Student: Which surface of the target, an aldolase from Aurantimonadaceae, does this nanobody cover? I have the two starting sequences here, numbered straight along each chain.
Target: MSLRDRGDDFEARFAHDADLRFRVESRATKLLGLWAAGRLGRSGDPAETYAADLVRHDLGAAGSDDVVDKVTADLAGQASREEVVRQLGAARLEAERQIRAQ
Starting nanobody: QVQLVESGGGSVQPGESLRLSCQASGRMSNFYSLAWYRQAPGKQRELVARIVGNIGPDYGDSAWGRFTISRDNTRNTVYLQMTSLNVEDTAVYYCNGRRFTSLPFLDTVDYWGRGTQVTVSS

Predicted complex (target, then binder):
Amino acid sequence: MSLRDRGDDFEARFAHDADLRFRVESRATKLLGLWAAGRLGRSGDPAETYAADLVRHDLGAAGSDDVVDKVTADLAGQASREEVVRQLGAARLEAERQIRAQ
Amino acid sequence: QVQLVESGGGSVQPGESLRLSCQASGRMSNFYSLAWYRQAPGKQRELVARIVGNIGPDYGDSAWGRFTISRDNTRNTVYLQMTSLNVEDTAVYYCNGRRFTSLPFLDTVDYWGRGTQVTVSS
């Protein structure tokens, strides 16, 4: 069995649908922000505010650094850049799951 | 409130070029997706071209290789440059913008222009 036979329809739709990818990335950024806020000891409205600001920063990012760099800087040694990258990967998987369940 | 207004439509002969413009009354940068659609008489509305975020454009099958979408946020305008037009390109062309209405829930809303007529005939 070729690798192409496993999930060709799904991979083609995801690769082909830029709006779906953008919505997944935006939700992943929010989820990453909530994780980072938790590491900073924030919950409730302060955590939601941090996550919303992170999404807003990412949406307005002409000339800006990527979201990993911002989160790593905000965490200031509480997580390595490598850990932030891993958390973004996990956030992407969860964002895909949440958007498919819509 | 944001409105999208198309212009640049008109009548041309096959093989000619035409540039459509769509101007927003608010900030064009608030849209994460900007697109051109078209609808010929008796047909369903179809995607012509789309920009999503800062990623390169997507084109519908009928537009591929002939049409180019671009945006100019300083002029609050998105363009559709059409070349090598043929009679099958005759349609009303619509501008579409999509934005987030709620960052906590990431809900979206579409805005549509009223359309501009493009007619290709010999």

Tutor: It covers a mostly helical patch of mixed character. Asp17 and Asp19 are acidic, Arg23, Arg27, Lys30 and Arg56 are basic, and Ala18, Phe22, Ala52, Val55 and Leu59 are nonpolar. In the starting model, the binder's Tyr32 (CDR1) hydrogen-bonds to Asp19 and its Arg98 (CDR3) forms a salt bridge with the same residue. Val52 (CDR2) and Phe100 (CDR3) lie against Phe22, while CDR3 residues Leu103, Pro104 and Leu106 reach Arg56, Lys30 and Ser26/Arg27. Both the structures and the binding outcomes we discuss are computational estimates, and none has been measured.

Student: Take F100Y, in CDR3. If the binder carried this swap, would its binding to the target get stronger?

Tutor: Yes, much stronger, by prediction. Phe100 rests on the target's Phe22, Ser26 and Leu59. Tyr100 keeps Ser26 and Leu59, gives up Phe22 and gains a hydrogen bond to Ser26. The likely benefit is its hydroxyl, which suits a polar serine. Tyr100 is carried forward.

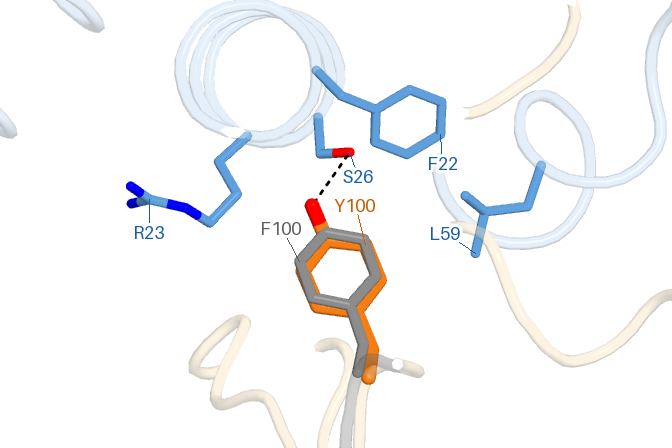
F100Y with the old side chain in gray, the new one in orange and target residues Phe22, Arg23, Ser26 and Leu59 in blue. In every panel, a dashed line is a polar contact in that particular model; only those that persist from model to model count as bonds in the text.

Student: Next is L106Q, further along CDR3. Would it be considered an affinity-maturing change?

Tutor: No, it is predicted to erode affinity badly. Leu106 lies against Ser26, Arg27 and Lys30 of the target, but with Gln106 the model finds no trustworthy placement. Perhaps a polar amide is a poor replacement for leucine's greasy side chain here. Leu106 stays.

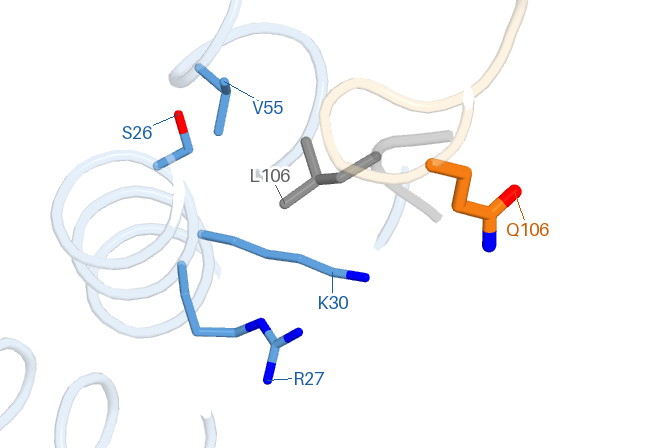
L106Q beside target residues Ser26, Arg27, Lys30 and Val55.

Student: Is I55M, in CDR2, a neutral change as far as binding goes?

Tutor: Yes, it is predicted to be about neutral. Ile55 has no lasting contact with the target. Met55 reaches Ala18 and Phe22, and the binder's Val52 also touches Asp19. The contacts don't show why this extra coverage brings no gain. The best design so far keeps Ile55.

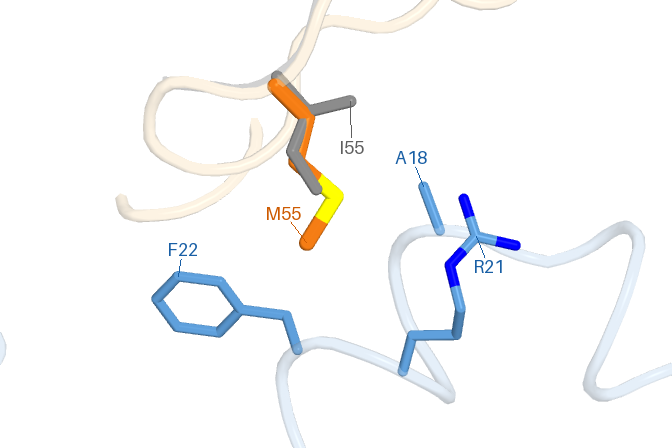
I55M beside target residues Ala18, Arg21 and Phe22.

Student: Should Y32I/G53N/Y59Q/Y100H be considered a gain-of-binding variant? It changes CDR1, CDR2 and CDR3 together.

Tutor: No, it is predicted to lose binding heavily, and the model no longer settles on a pose. Tyr32 had bonded to Asp19 and touched Phe22, Tyr100 had bonded to Ser26, Gly53 only grazed Phe22, and Tyr59 had no firm contact. Isoleucine cannot replace Tyr32's side-chain hydrogen bond, which may contribute, but the four swaps can't be separated. None is kept.

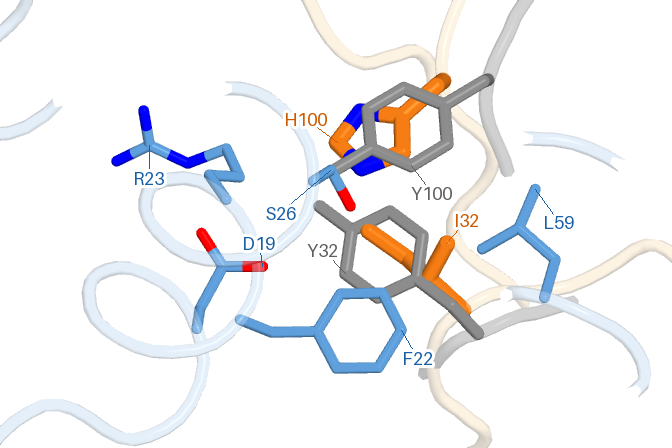
Y32I and Y100H, laid onto the earlier design's pose, near target residues Asp19, Phe22, Arg23, Ser26 and Leu59.

Student: If the binder carried N54G/G56L in CDR2 and Y100F/F105S in CDR3, would its binding get stronger?

Tutor: No, it would weaken greatly, according to the model. Phe100 regains Phe22 but loses the hydrogen bond to Ser26. Residue 54 loses a faint touch on Ala61 and Ala62, Leu56 finds nothing, and Ser105 only skims Arg27 and Lys30. Elsewhere, Tyr32 gains Arg23 and Val52 gains Asp19, while the binder's Arg98 now sits near the target's Arg23. Those like charges may hurt, though the cause isn't isolated. The best design so far stands.

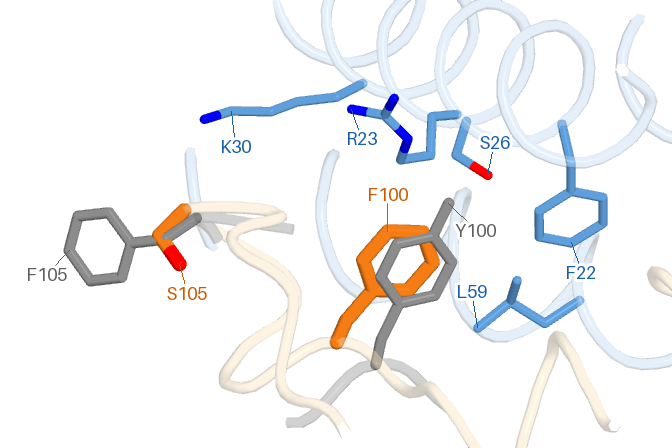
Y100F and F105S beside target residues Phe22, Arg23, Ser26, Lys30 and Leu59.

Student: Would Y32Q/R98N/L103W/P104Q, one swap in CDR1 and three in CDR3, be considered affinity-maturing?

Tutor: No, the prediction is a large loss of affinity, with no dependable pose. Before the swaps, Tyr32 and Arg98 both engage Asp19, Leu103 covers Ala52 and Arg56, and Pro104 touches Ala52 while its backbone hydrogen-bonds to Lys30. Asparagine lacks the charge needed for Arg98's salt bridge, a plausible factor among four. All are dropped.

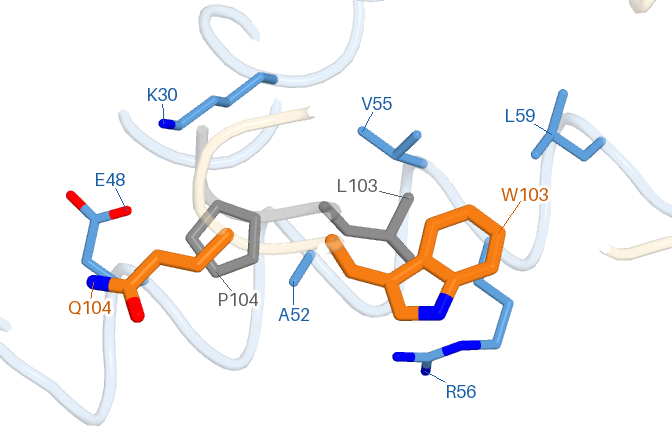
L103W and P104Q near target residues Lys30, Glu48, Ala52, Val55, Arg56 and Leu59.

Student: Is Y32F/Y100H/L103Y/L106P neutral for binding?

Tutor: No, it is predicted to be strongly detrimental, and again no reliable pose emerges. The swaps replace the residues that had met Asp19 and Phe22 (Tyr32), Ser26 and Leu59 (Tyr100), Ala52 and Arg56 (Leu103), and Ser26, Arg27 and Lys30 (Leu106). Phe32 keeps a ring but lacks the hydroxyl, which may matter opposite Asp19. No single swap can be blamed, and none is kept.

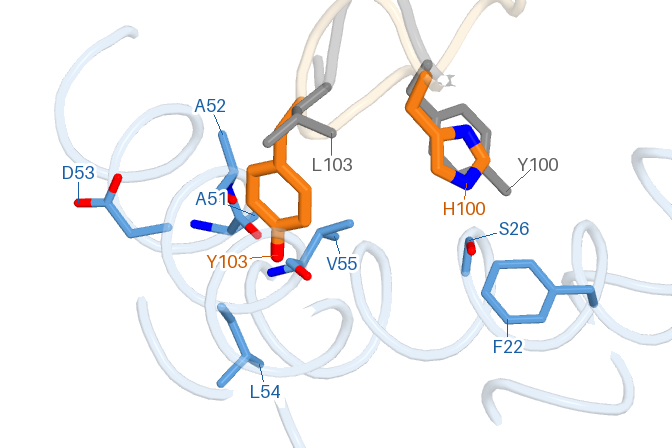
Y100H and L103Y, laid onto the earlier design's pose, near target residues Phe22, Ser26, Ala51, Ala52, Asp53, Leu54 and Val55.

Student: Should V52L/N54Q/Y59L in CDR2 with L106N in CDR3 be considered a gain-of-binding variant?

Tutor: No, a severe loss is predicted, and the pose is uncertain throughout. Val52 had covered Ala18 and Phe22, and Leu106 had covered Ser26, Arg27 and Lys30; Asn54 and Tyr59 contributed little. Asn106 puts a polar side chain where L106Q alone already did badly, so it is a suspect, not a proven cause. The earlier residues remain.

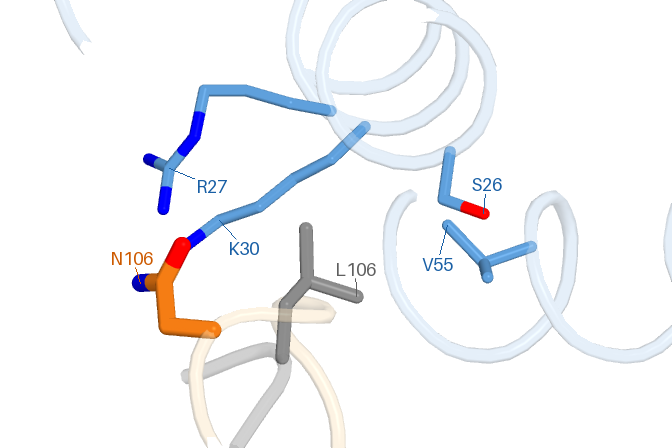
L106N, laid onto the earlier design's pose, near target residues Ser26, Arg27, Lys30 and Val55.

Student: If the binder carried L103I in CDR3, would its binding get stronger?

Tutor: No, binding should stay about the same. Leu103 touches Ala52 and Arg56; Ile103 keeps both and adds Val55. The two side chains are similar in size and equally nonpolar, which probably explains the tie. Leu103 stays in the best design so far.

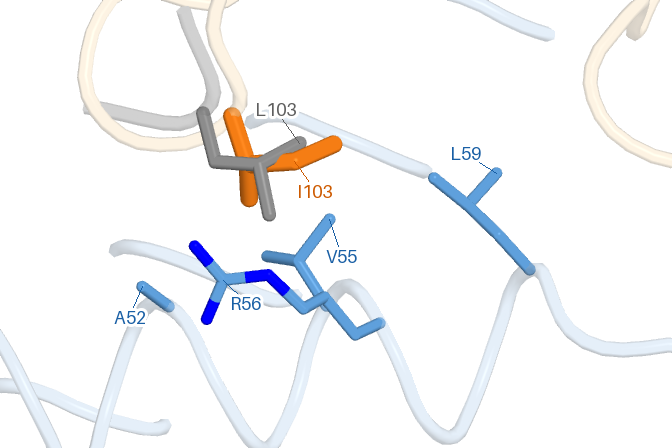
L103I beside target residues Ala52, Val55, Arg56 and Leu59.

Student: Would P104I, right next door, be considered an affinity-maturing change?

Tutor: Yes, it is predicted to mature affinity clearly. The backbone hydrogen bond to Lys30 survives, while the contact with Ala52 disappears. The listed contacts therefore don't explain the gain. Ile104 joins Tyr100 in the best design so far.

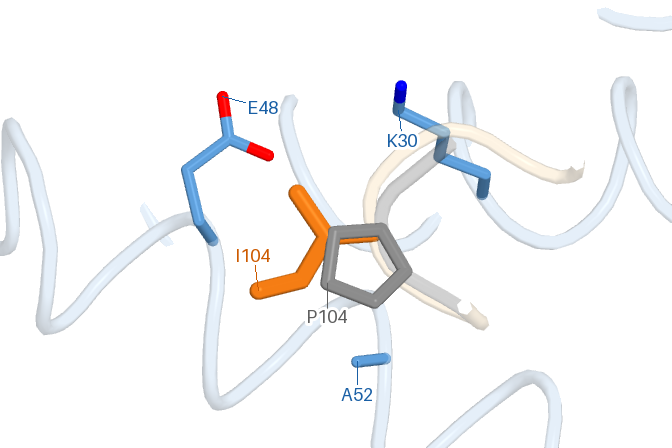
P104I beside target residues Lys30, Glu48 and Ala52.

Student: Is R98N, in CDR3, a neutral change on its own?

Tutor: No, it is predicted to be highly detrimental. Arg98 touches Asp19 and forms a salt bridge with it, whereas Asn98 leaves the model without a convincing pose. Asparagine is uncharged, so losing that charge pairing is the likely problem. Arg98 stays.

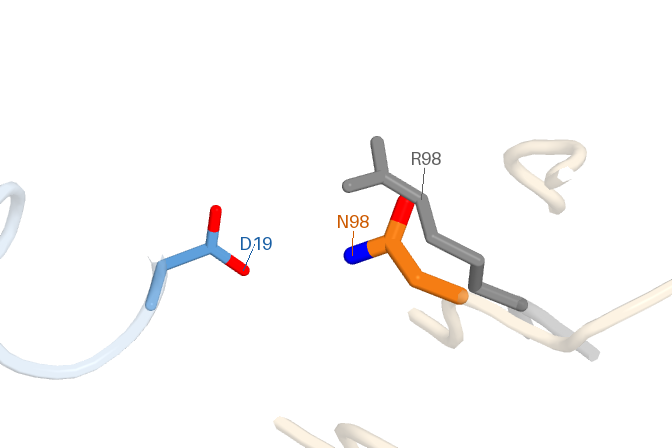
R98N beside target residue Asp19.

Student: Should L34V, in CDR1, be considered a gain-of-binding variant?

Tutor: No, binding is predicted to be neutral. Neither Leu34 nor Val34 makes a lasting contact with the target, and both are nonpolar, so a flat result is unsurprising. Leu34 is retained.

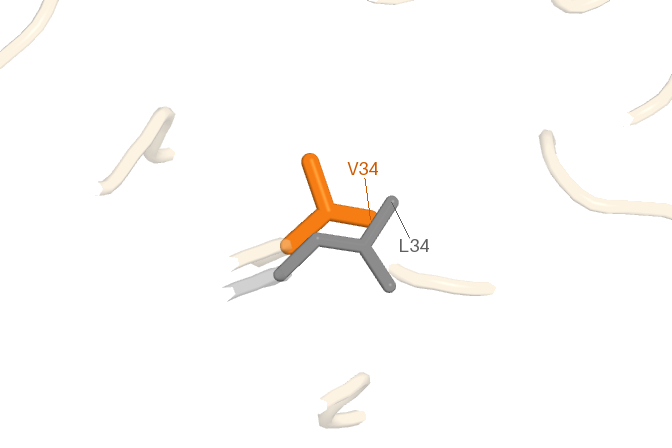
L34V, with no target residue close enough to be drawn.

Student: If the binder carried S33R, also in CDR1, would its binding get stronger?

Tutor: No, it would weaken instead, the model suggests. Ser33 has no steady partner, while Arg33 lies against Asp19. Opposite charges ought to suit each other, so the contacts don't account for the loss. Ser33 stays for now.

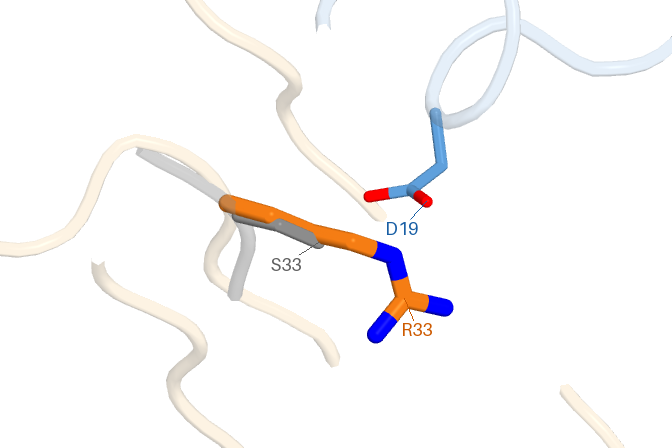
S33R beside target residue Asp19.

Student: Would Y100V be considered an affinity-maturing change?

Tutor: No, it is expected to erode affinity sharply. Tyr100 bonds to Ser26 and rests on Leu59, but Val100 yields no clear pose. Valine has neither the hydroxyl nor the aromatic ring, a likely reason for the loss. Tyr100 remains.

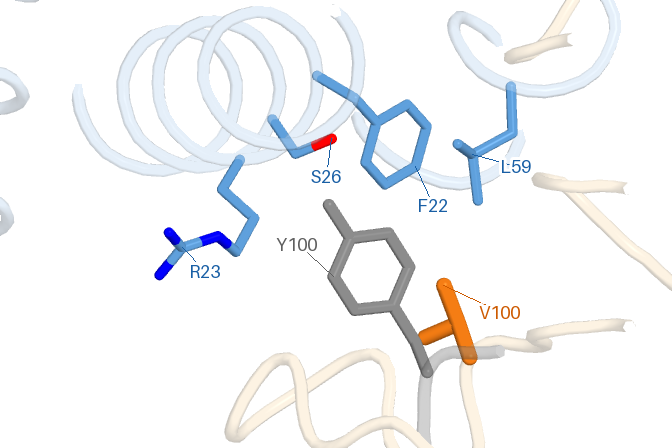
Y100V near target residues Phe22, Arg23, Ser26 and Leu59.

Student: Is R50L/G53D in CDR2 with L103V/I104F in CDR3 neutral?

Tutor: No, it is predicted to be very detrimental, with no settled pose. Arg50 had no firm contact and Gly53 only brushed Phe22, but Leu103 covered Ala52 and Arg56, and Ile104's backbone held Lys30. Valine is smaller than leucine and may cover less, yet the grouped swaps hide the real cause. All four are rejected.

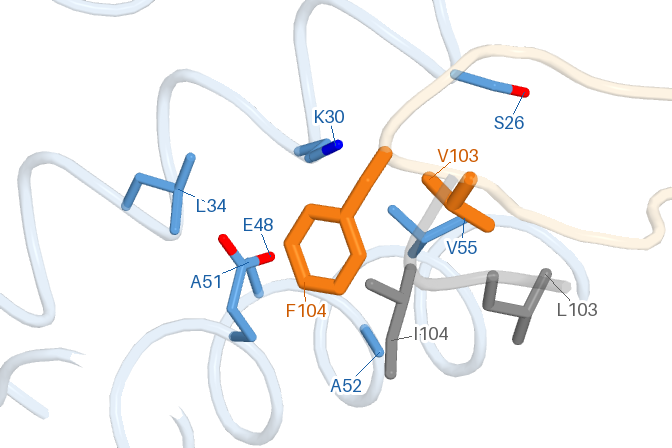
L103V and I104F, laid onto the earlier design's pose, near target residues Ser26, Lys30, Leu34, Glu48, Ala51, Ala52 and Val55.

Student: Should S33L/I55M/D58E/T101E be considered a gain-of-binding variant? That covers CDR1, two CDR2 positions and CDR3.

Tutor: Yes, it is predicted to gain binding clearly. Leu33 now touches Asp19, and Met55 reaches Ala18, Arg21 and Phe22. Glu58 lightly meets His16 and Ala18, Glu101 touches nothing steadily, and Arg98 loses some contact with Asp19. Added nonpolar coverage by Met55 may help, but I55M alone was flat, so the credit stays with the group. All four swaps are carried forward.

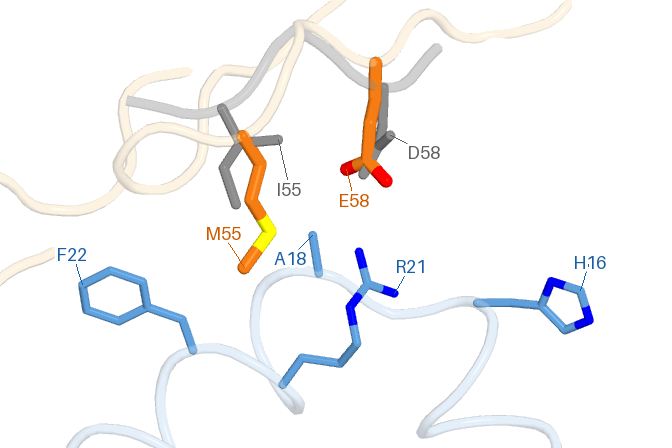
I55M and D58E beside target residues His16, Ala18, Arg21 and Phe22.

Student: If the binder carried G53A in CDR2 and Y100F/L103Y/I104V in CDR3, would its binding get stronger?

Tutor: No, it is predicted to weaken. Ala53 and Phe100 both touch Phe22, Tyr103 spreads over Ala52, Val55, Arg56 and Leu59, Val104 keeps the backbone bond to Lys30, and Glu58's side chain bonds to Ala18's backbone. Against that, residue 100 loses its hydrogen bond to Ser26, Tyr32 loses contact with Asp19, and Leu106 loses Ser26. The missing hydroxyl at 100 may outweigh the gains, but that is unproven in a group. The previous residues stay.

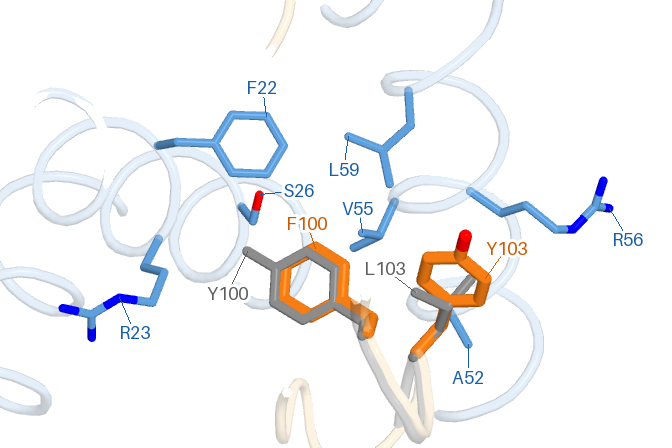
Y100F and L103Y beside target residues Phe22, Arg23, Ser26, Ala52, Val55, Arg56 and Leu59.

Student: Would Y32H/Y100Q/L106H/T108F, spanning CDR1 and CDR3, be considered affinity-maturing?

Tutor: No, a large loss of affinity is predicted, and the pose can't be trusted. Tyr32 had served Asp19 and Phe22, Tyr100 Ser26 and Leu59, and Leu106 Ser26, Arg27 and Lys30; Thr108 only skirted Arg23. Polar side chains replacing Leu106 and the ring of Tyr100 may be poor fits, though the shares are unknown. None is adopted.

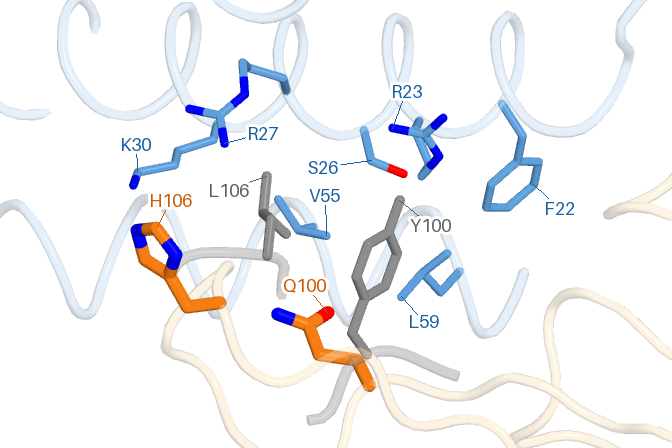
Y100Q and L106H, laid onto the earlier design's pose, near target residues Phe22, Arg23, Ser26, Arg27, Lys30, Val55 and Leu59.

Student: So which design comes out best overall?

Tutor: The one carrying S33L/I55M/D58E/F100Y/T101E/P104I, predicted to bind far better than the start. Its model also shows Arg50 in a salt bridge with the target's Asp17.
Final nanobody: QVQLVESGGGSVQPGESLRLSCQASGRMSNFYLLAWYRQAPGKQRELVARIVGNMGPEYGDSAWGRFTISRDNTRNTVYLQMTSLNVEDTAVYYCNGRRYESLIFLDTVDYWGRGTQVTVSS

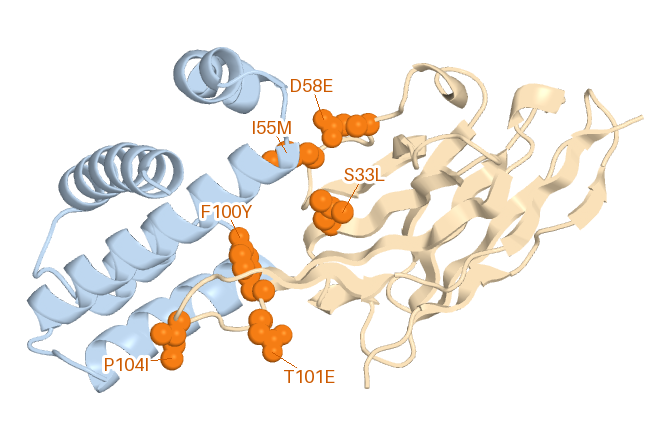
The whole final complex, with the target in pale blue, the binder in pale orange and the side chains that differ from the start as orange spheres.

Student: What does this target want from a binder, then?

Tutor: The predictions favor a positive charge at 98 to pair with Asp19, a tyrosine at 100 to bond with Ser26 and cover Leu59, and a leucine at 106 over Ser26, Arg27 and Lys30. Single swaps support all three: avoid asparagine at 98, phenylalanine or valine at 100, and glutamine at 106. At 103, leucine and isoleucine look interchangeable over Ala52 and Arg56; valine, tyrosine and tryptophan appeared only in losing groups. At 104, isoleucine beats proline for reasons the contacts don't show, while the backbone holds Lys30.

Tyr32, facing Asp19 and Phe22, seems worth keeping, as does nonpolar Val52 on Ala18 and Phe22, but both were changed only in groups. Arg50 deserves the same caution. At 33, avoid arginine; leucine there, with Met55, Glu58 and Glu101, is favored only as a set. Above all, extra contact alone is no guarantee of a better prediction.